Interviewer: Which surface of the target does this antibody Fv cover?

Designer: The target is a plasmid stabilization protein from the Bacteroidota/Chlorobiota group. The binder covers its N-terminal strand and neighboring helices, where hydrophobic side chains lie among charged ones. All structures and outcomes here come from computation, not measurement.

Interviewer: The target sequence is: MYSIEVKKSALKELAQITLPYSRKIVEAIDNLATNPRPEGVKKLKGEEAFRIRVADYRIIYTIEDVIKIVEVQRIRHRKDAYKG

The starting antibody is: VH: QVQLVQSGAEVKKPGSSVKVSCKASGGDFDGAVIGWVRQAPGQGLEWVGSVIFLIGLPNYARKFQGRVTITADKSSNIAYMELTSLRFEDTAVYYCARGRDGNYITIIEWLASALDVWGQGTTVTVSS VL: QSALTQPPSASGSPGQSVTISCTGTYNNIGPDNGVSWYQQHAGKVPKLMIFEDSKRPSGVPDRFSGSKSGNTASLTVSGLQAEDEADYYCSSYDYALKDGVFGGGTKLTVL

In silico complex, binder last:
């Protein structure tokens, strides 16, 4: 299995998200432990990162295949993509 | 020193509810897990559930799903465990405890982290 | 029934070593699960003695050691002392249940 790490900044972003969406996001993140490249994943241009969607949220993460680590970089709402 | 101080003992009737508080002090709780463990008289330790303090995300043991609500109030550093539809077998000491930092594979595993600082316990007695 | 199986009792004389076992499945005691051990004296709150299979918190003497092989974790108490008489519980995360689990406990008696 891949180990899941969450950057402190991403944890704080998750803290702003209410149930049930916060739970759905955590479940999607934890599923990356067994499948770090699920169906619907997108590799982002300009950085070594991947994105998955959970409802209106985007979870941005990195994969280190050699040491089997997934690190969650940020969690953003689609509406907030245009706000700094 | 990290300390957890729990609310006082409760005597409740079957079918009622109880809400136990757990005040955390003496440290940084932003990344902390607060776990809830109970122990019936003469019995072993049993997970009730937990919460990641900063985000208020709970996990409930399957036995208690539907009867327990675990919350965290970040502004006061208090975690709560509420158990509803009380039964005689819910008579126990209820502990809150702080999860230790460690190497966890998943976020849900982190919610079941090793518990290194324990509250004094809250005795809940369910009797008619 | 506990998801983790411990013997209900164990005993030893002062100065001896005692090993308490904790047996589970690949879902709760395996390569991806950290096993914890708790000591509880009668009437007292539990104390964490071992986490992540073999690590000791600060202040826990090194005569307490933990190990894991296959689906069995072990707590060994060497140089047994009278104050080691207590109940001992193992704990881990179960990936199938998605829940923390405890063993049923072992009462350690110092003879």
């Amino acid at each position: 299995m891949y180990s899941i790490e969450v950057k402190k900044s991403a944890l704080k972003e998750l803290a702003q998200i209410t149930l049930p969406y916060s739970r759905k996001i955590v479940e999607a993140i934890d599923n990356l432990a067994t499948n770090p490249r699920p169906e619907g994943v997108k590799k982002l241009k300009g950085e070594e990162a991947f994105r998955i969607r959970v409802a209106d949220y985007r979870i941005i993460y990195t994969i280190e295949d050699v040491i089997k680590i997934v690190e969650v970089q940020r969690i953003r709402h689609r509406k907030d993509a245009y706000k700094g | 020193q990290v300390q957890l101080v729990q609310s006082g003992a409760e005597v409740k009737k079957p079918g009622s509810s109880v809400k136990v508080s757990c005040k955390a002090s003496g440290g940084d709780f932003d990344g902390a897990v607060i776990g809830w463990v109970r122990q019936a008289p003469g019995q072993g330790l049993e997970w009730v559930g937990s919460v990641i303090f900063l985000i208020g995300l709970p996990n409930y043991a399957r036995k208690f799903q539907g009867r327990v609500t675990i919350t965290a109030d970040k502004s006061s550093n208090i975690a709560y465990m509420e158990l509803t539809s009380l039964r005689f077998e819910d008579t126990a000491v209820y502990y809150c405890a702080r999860g230790r930092d460690g190497n966890y594979i998943t976020i849900i595993e982190w919610l079941a982290s090793a518990l290194d600082v324990w509250g004094q316990g809250t005795t809940v007695t369910v009797s008619s | 029934q506990s998801a983790l199986t411990q013997p209900p009792s164990a005993s030893g004389s002062p100065g001896q070593s005692v090993t308490i076992s904790c047996t589970g499945t690949y879902n709760n005691i395996g390569p991806d699960n950290g096993v914890s051990w708790y000591q509880q004296h009668a009437g007292k709150v539990p104390k964490l003695m071992i986490f992540e299979d073999s690590k000791r918190p600060s202040g826990v003497p090194d005569r307490f050691s933990g190990s894991k092989s296959g689906n069995t974790a072990s707590l060994t108490v060497s140089g047994l002392q009278a104050e080691d008489e207590a109940d001992y519980y193992c704990s881990s995360y179960d990936y199938a249940l998605k829940d923390g689990v405890f063993g049923g406990g072992t009462k350690l008696t110092v003879l």

Designer: Numbering runs sequentially along each chain. HC and LC mark the antibody's heavy and light chains, and unmarked residues are the target's. Each variant is compared with the parent sequence, the best design so far.

Interviewer: HC I107, in CDR-H3, contacts V6, V26 and I29, and its backbone hydrogen-bonds to D30. Your verdict on HC I107→F: help, hindrance or neither?

Designer: A predicted help, so it joins the parent sequence. Phenylalanine keeps those contacts and also lies against L11, L14 and D30. The larger ring probably fills the hydrophobic pocket between strand and helices better.

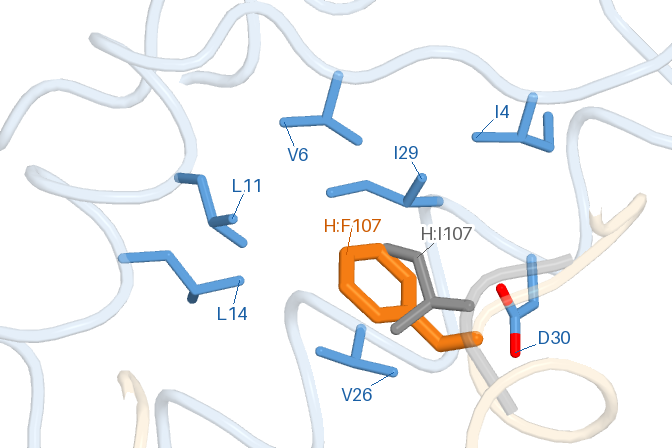
HC I107→F with V6, L11, L14, V26, I29 and D30; old side chains are gray, new ones orange and target residues blue. Throughout, dashed lines are the polar contacts of just the one model drawn; the text follows the consensus of the predictions, so the two can differ.

Interviewer: HC P58 has a backbone hydrogen bond to R23, while HC Y104 grazes I4. True or false: HC P58→T + Y104→G boosts affinity.

Designer: True, predicted affinity rises, and both carry forward. HC T58 only brushes R23, but HC G104 bonds backbone to backbone with I4. Glycine may let the loop approach the strand, though either mutation could contribute.

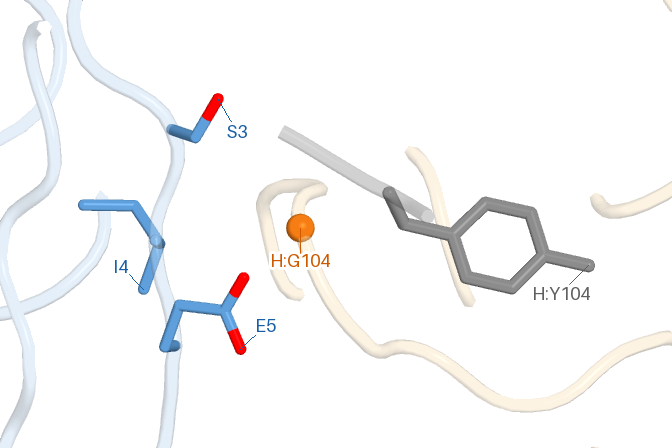
HC Y104→G beside S3, I4 and E5.

Interviewer: HC I55, in CDR-H2, rests against L11, L14 and A15, and HC T106 against D30. True or false: relative to the parent sequence, HC I55→F + T106→N favors binding.

Designer: False; it strongly disfavors predicted binding. No reliable pose emerges. The ring might crowd the helix, but I can't separate that from the asparagine's effect.

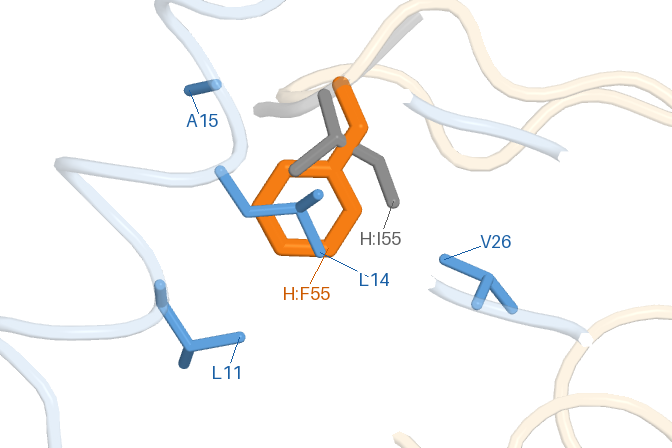
HC I55→F with L11, L14, A15 and V26.

Interviewer: Assess whether HC I55→S + T58→I damages binding, replacing that same helix contact and a glancing one with R23.

Designer: It does; predicted binding suffers badly, and the docking is uncertain. Small, polar serine would plausibly leave the leucines uncovered, although HC I58 may share the blame.

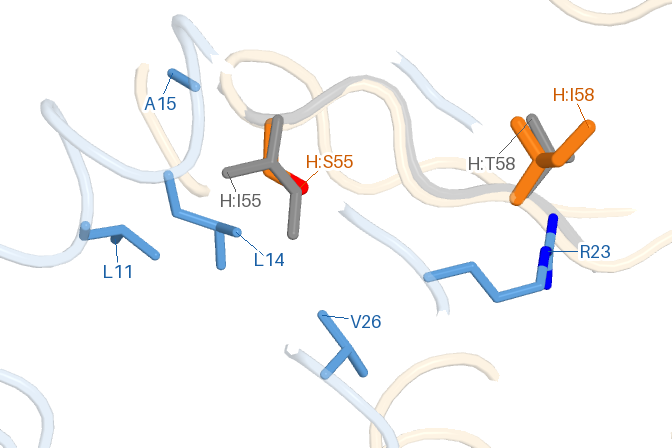
HC I55→S + T58→I, laid onto the earlier pose, with L11, L14, A15, R23 and V26.

Interviewer: HC G104 has that backbone bond to I4. Is HC G104→F a help or a hindrance?

Designer: A predicted hindrance. The bond disappears, and phenylalanine hardly reaches I4, like the original tyrosine. That suggests a bulky side chain here keeps the backbones apart.

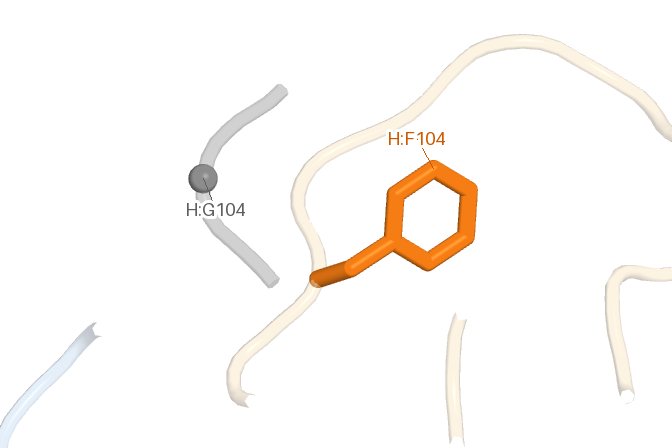
HC G104→F, with the old binder laid onto the new pose and no target residue close enough to draw.

Interviewer: HC N103 hydrogen-bonds to E5, next to the glycine's bond with I4. True or false: HC N103→Y + G104→L raises affinity.

Designer: False; predicted affinity falls sharply. HC Y103 bonds to S3 and lies along S3, I4 and E5, and HC D30 gains a salt bridge with K8. But HC L104 loses the backbone bond, which those gains apparently cannot replace.

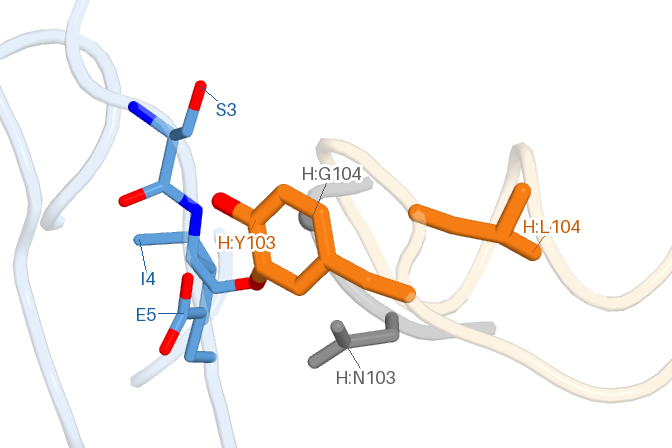
HC N103→Y + G104→L beside S3, I4 and E5.

Interviewer: HC G31, in CDR-H1, has no stable contact, and HC L54 touches L11 and A15. True or false: HC G31→E + L54→I favors binding.

Designer: True, by prediction, and both are kept. HC E31 skims K8, HC I54 retains only L11, and HC G104 adds a backbone bond to E5. Glutamate near lysine may offer charge attraction, but neither mutation is isolated.

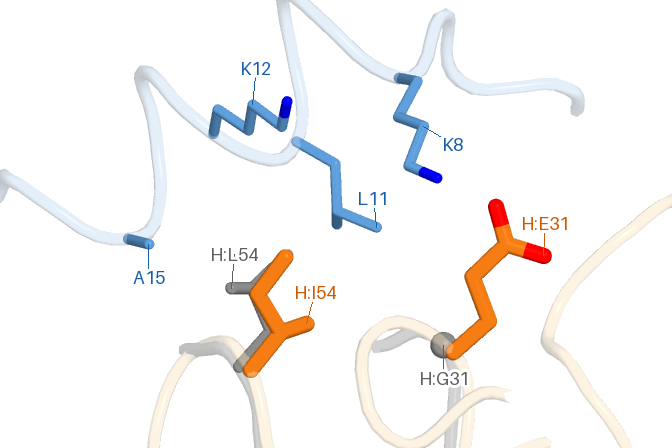
HC G31→E + L54→I with K8, L11, K12 and A15.

Interviewer: HC G102 lightly touches I4, and HC N103 now only grazes I4 and E5. Assess whether HC G102→Y + N103→G damages binding.

Designer: It does; predicted binding weakens. HC Y102 bonds to the I4 backbone and meets V6, while HC G103 just brushes E5. These contacts don't explain the decline.

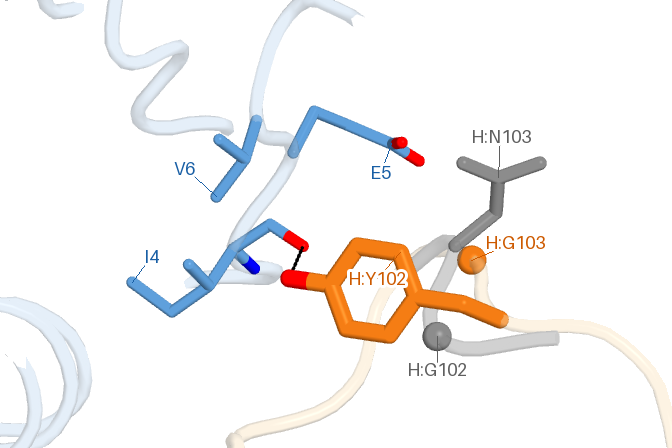
HC G102→Y + N103→G beside I4, E5 and V6.

Interviewer: HC L57 leans on V26, and HC F107 occupies the pocket. Your verdict on HC L57→R + F107→E?

Designer: A major predicted hindrance, with no dependable pose. Both put charges where hydrophobic side chains met the target, and burying glutamate near D30 is probably especially costly.

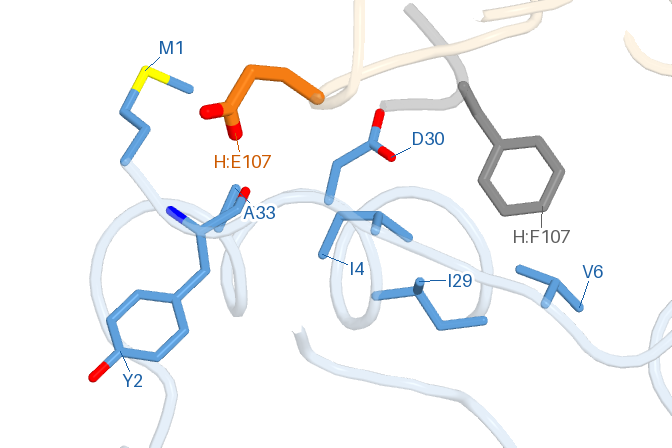
HC F107→E, laid onto the earlier pose, with I4, V6, I29, D30 and A33.

Interviewer: HC N103 skims the strand, and HC T106 sits against D30. True or false: HC N103→R + T106→Y boosts affinity.

Designer: False; predicted affinity drops steeply, and the binder has no convincing placement. Both replacements are larger, so crowding is possible, but unconfirmed.

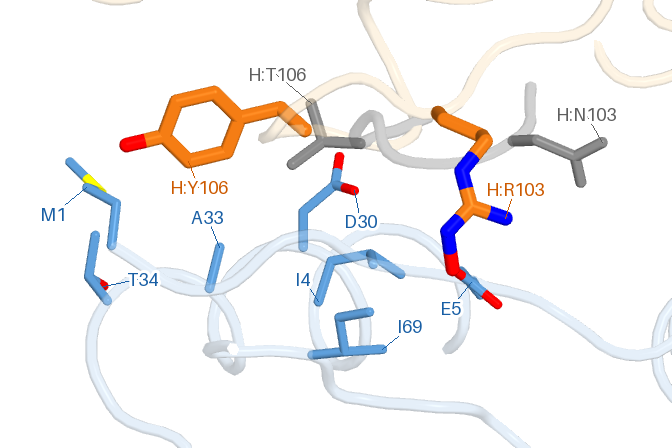
HC N103→R + T106→Y with I4, E5, D30 and A33.

Interviewer: HC I105, like HC N103, now has only slight contact with I4. True or false: HC N103→S + I105→P favors binding.

Designer: False; predicted binding is much poorer. HC P105 gains a backbone bond with I4 and HC E31 meets L11, but HC S103 has no lasting contact and HC G104 loses its bonds to I4 and E5. Rigid proline may reshape the loop.

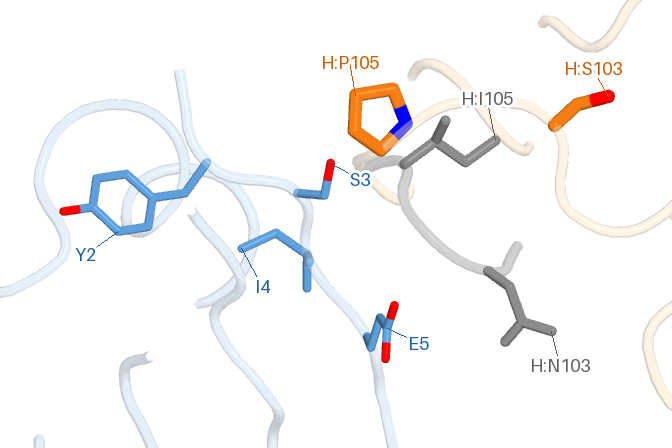
HC N103→S + I105→P beside S3, I4 and E5.

Interviewer: HC I55 covers L11, L14 and A15, and HC G104 bonds to I4 and E5. Assess whether HC I55→P + G104→R damages binding.

Designer: It does, severely, in the prediction. HC P55 keeps the helix contacts, and nearby residues gain others with K8, L11 and K12. HC R104, however, loses the strand bonds, making it the likelier cause.

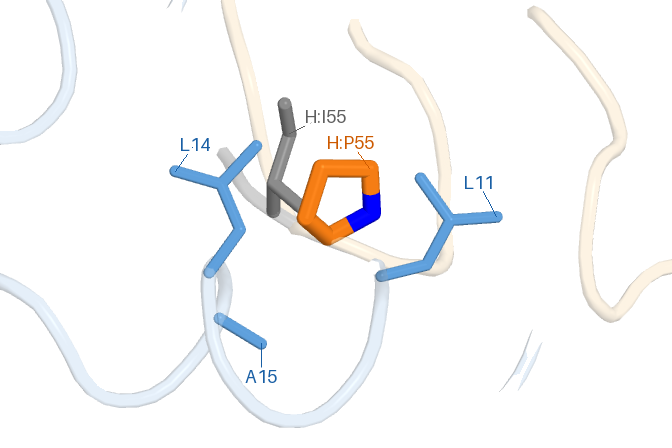
HC I55→P with L11, L14 and A15.

Interviewer: Would HC N103→P + I105→T, replacing the light strand contacts on either side of the glycine, help or hinder?

Designer: It's predicted to hinder greatly. HC P103 grazes L11, HC T105 grazes I4, and HC G104 loses its E5 bond. These flanking residues may matter mainly by positioning the backbone.

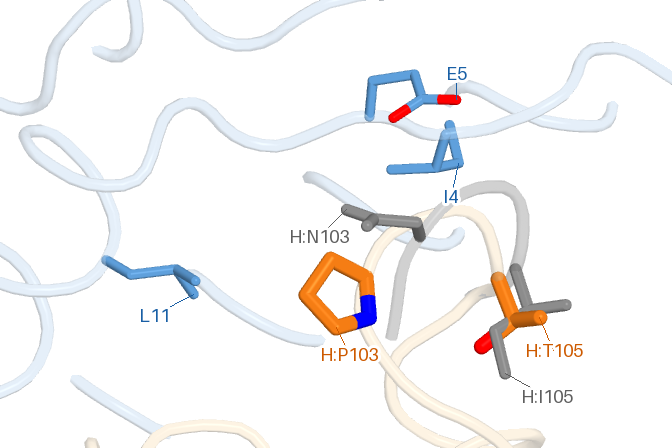
HC N103→P + I105→T with I4, E5 and L11.

Interviewer: HC F107 touches V6, L11, L14, V26, I29 and D30. True or false: HC F107→L increases affinity.

Designer: False; predicted affinity plunges. Leucine keeps only V26 and the backbone bond to D30, and HC G104 lets go of E5. Hydrophobicity alone seems insufficient: like the original isoleucine, leucine fills less of the pocket.

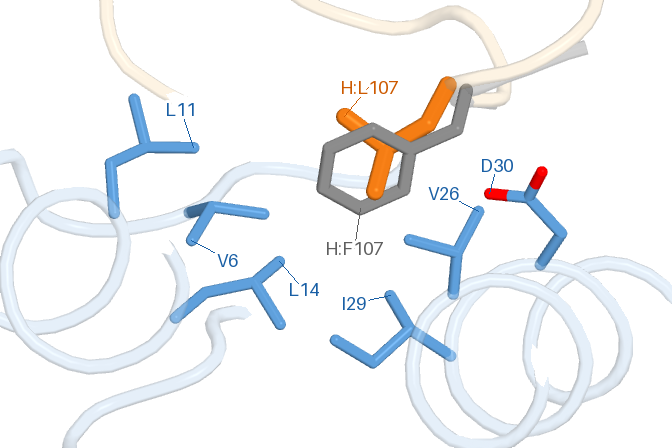
HC F107→L with V6, L11, L14, V26, I29 and D30.

Interviewer: HC I105 brushes I4, and HC T106 contacts D30. True or false: HC I105→V + T106→I favors binding.

Designer: False; the prediction is far worse. HC V105 still brushes I4, and HC I106 touches both I4 and D30, but HC G104 loses its E5 bond. Perhaps the extra bulk beside the strand shifts the loop.

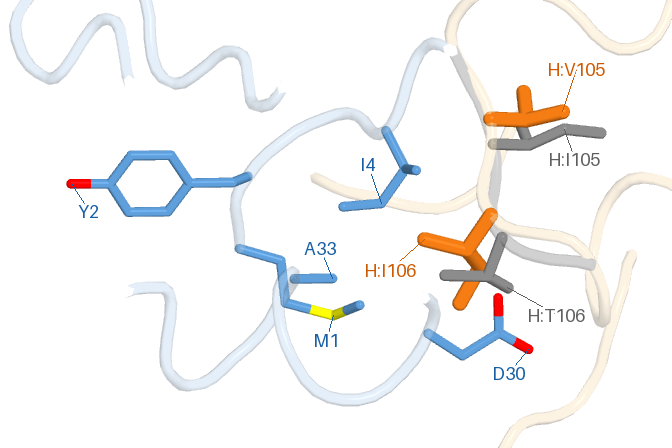
HC I105→V + T106→I with M1, I4, D30 and A33.

Interviewer: HC N103 skims I4 and E5, while LC D53, in CDR-L2, has no consistent target contact. Assess whether HC N103→S + LC D53→V damages binding.

Designer: It doesn't; predicted binding improves, and both are kept. HC S103 hydrogen-bonds to E5, HC I54 gains K8, and LC V53 still makes no stable contact. The hydroxyl plausibly suits glutamate, though serine made no such bond alongside HC P105, and an indirect LC effect remains possible.

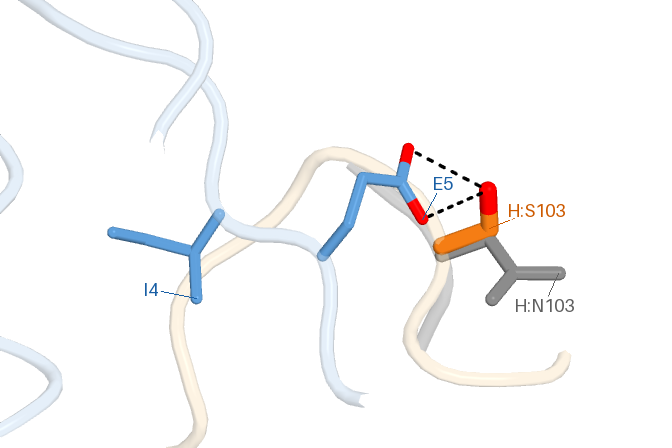
HC N103→S beside I4 and E5.

Interviewer: Which design is best overall?

Designer: That last variant, combining HC G31→E + L54→I + P58→T + N103→S + Y104→G + I107→F + LC D53→V. It is predicted to bind far better than the start, with a confidently modelled interface.

Its sequence is: VH: QVQLVQSGAEVKKPGSSVKVSCKASGGDFDEAVIGWVRQAPGQGLEWVGSVIFIIGLTNYARKFQGRVTITADKSSNIAYMELTSLRFEDTAVYYCARGRDGSGITFIEWLASALDVWGQGTTVTVSS VL: QSALTQPPSASGSPGQSVTISCTGTYNNIGPDNGVSWYQQHAGKVPKLMIFEVSKRPSGVPDRFSGSKSGNTASLTVSGLQAEDEADYYCSSYDYALKDGVFGGGTKLTVL

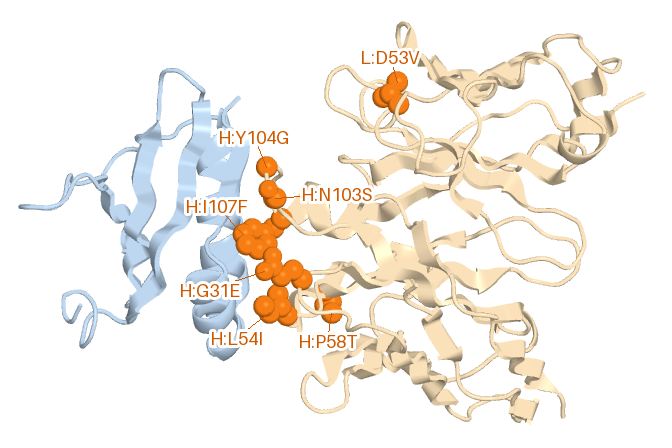
The final complex, with the target pale blue, the binder pale orange and side chains that differ from the start as orange spheres.

Interviewer: So what does this target want from a binder?

Designer: The predictions favor an aromatic anchor and close backbone pairing, both from CDR-H3. Phenylalanine at HC 107 fills the pocket lined by V6, L11, L14, V26 and I29, while its backbone and that of HC I108 bond to D30. Glycine at HC 104 bonds to I4 and E5, supported by HC I105 and a small polar residue at HC 103. These positions have the clearest case at HC 104 and 107, where single mutations isolate the effects.

On the helices, the best model uses hydrophobic HC I54, I55, L57 and W110 to cover L11, L14, A15 and V26, with acidic HC D30 and E31 beside K8. The predictions argue against bulk at HC 104 and smaller or charged residues at HC 107. Less certainly, since the mutations come in pairs, avoid proline beside the glycine and replacing HC I55 or T106. Extra contacts don't appear to repay the loss of backbone bonds to the strand.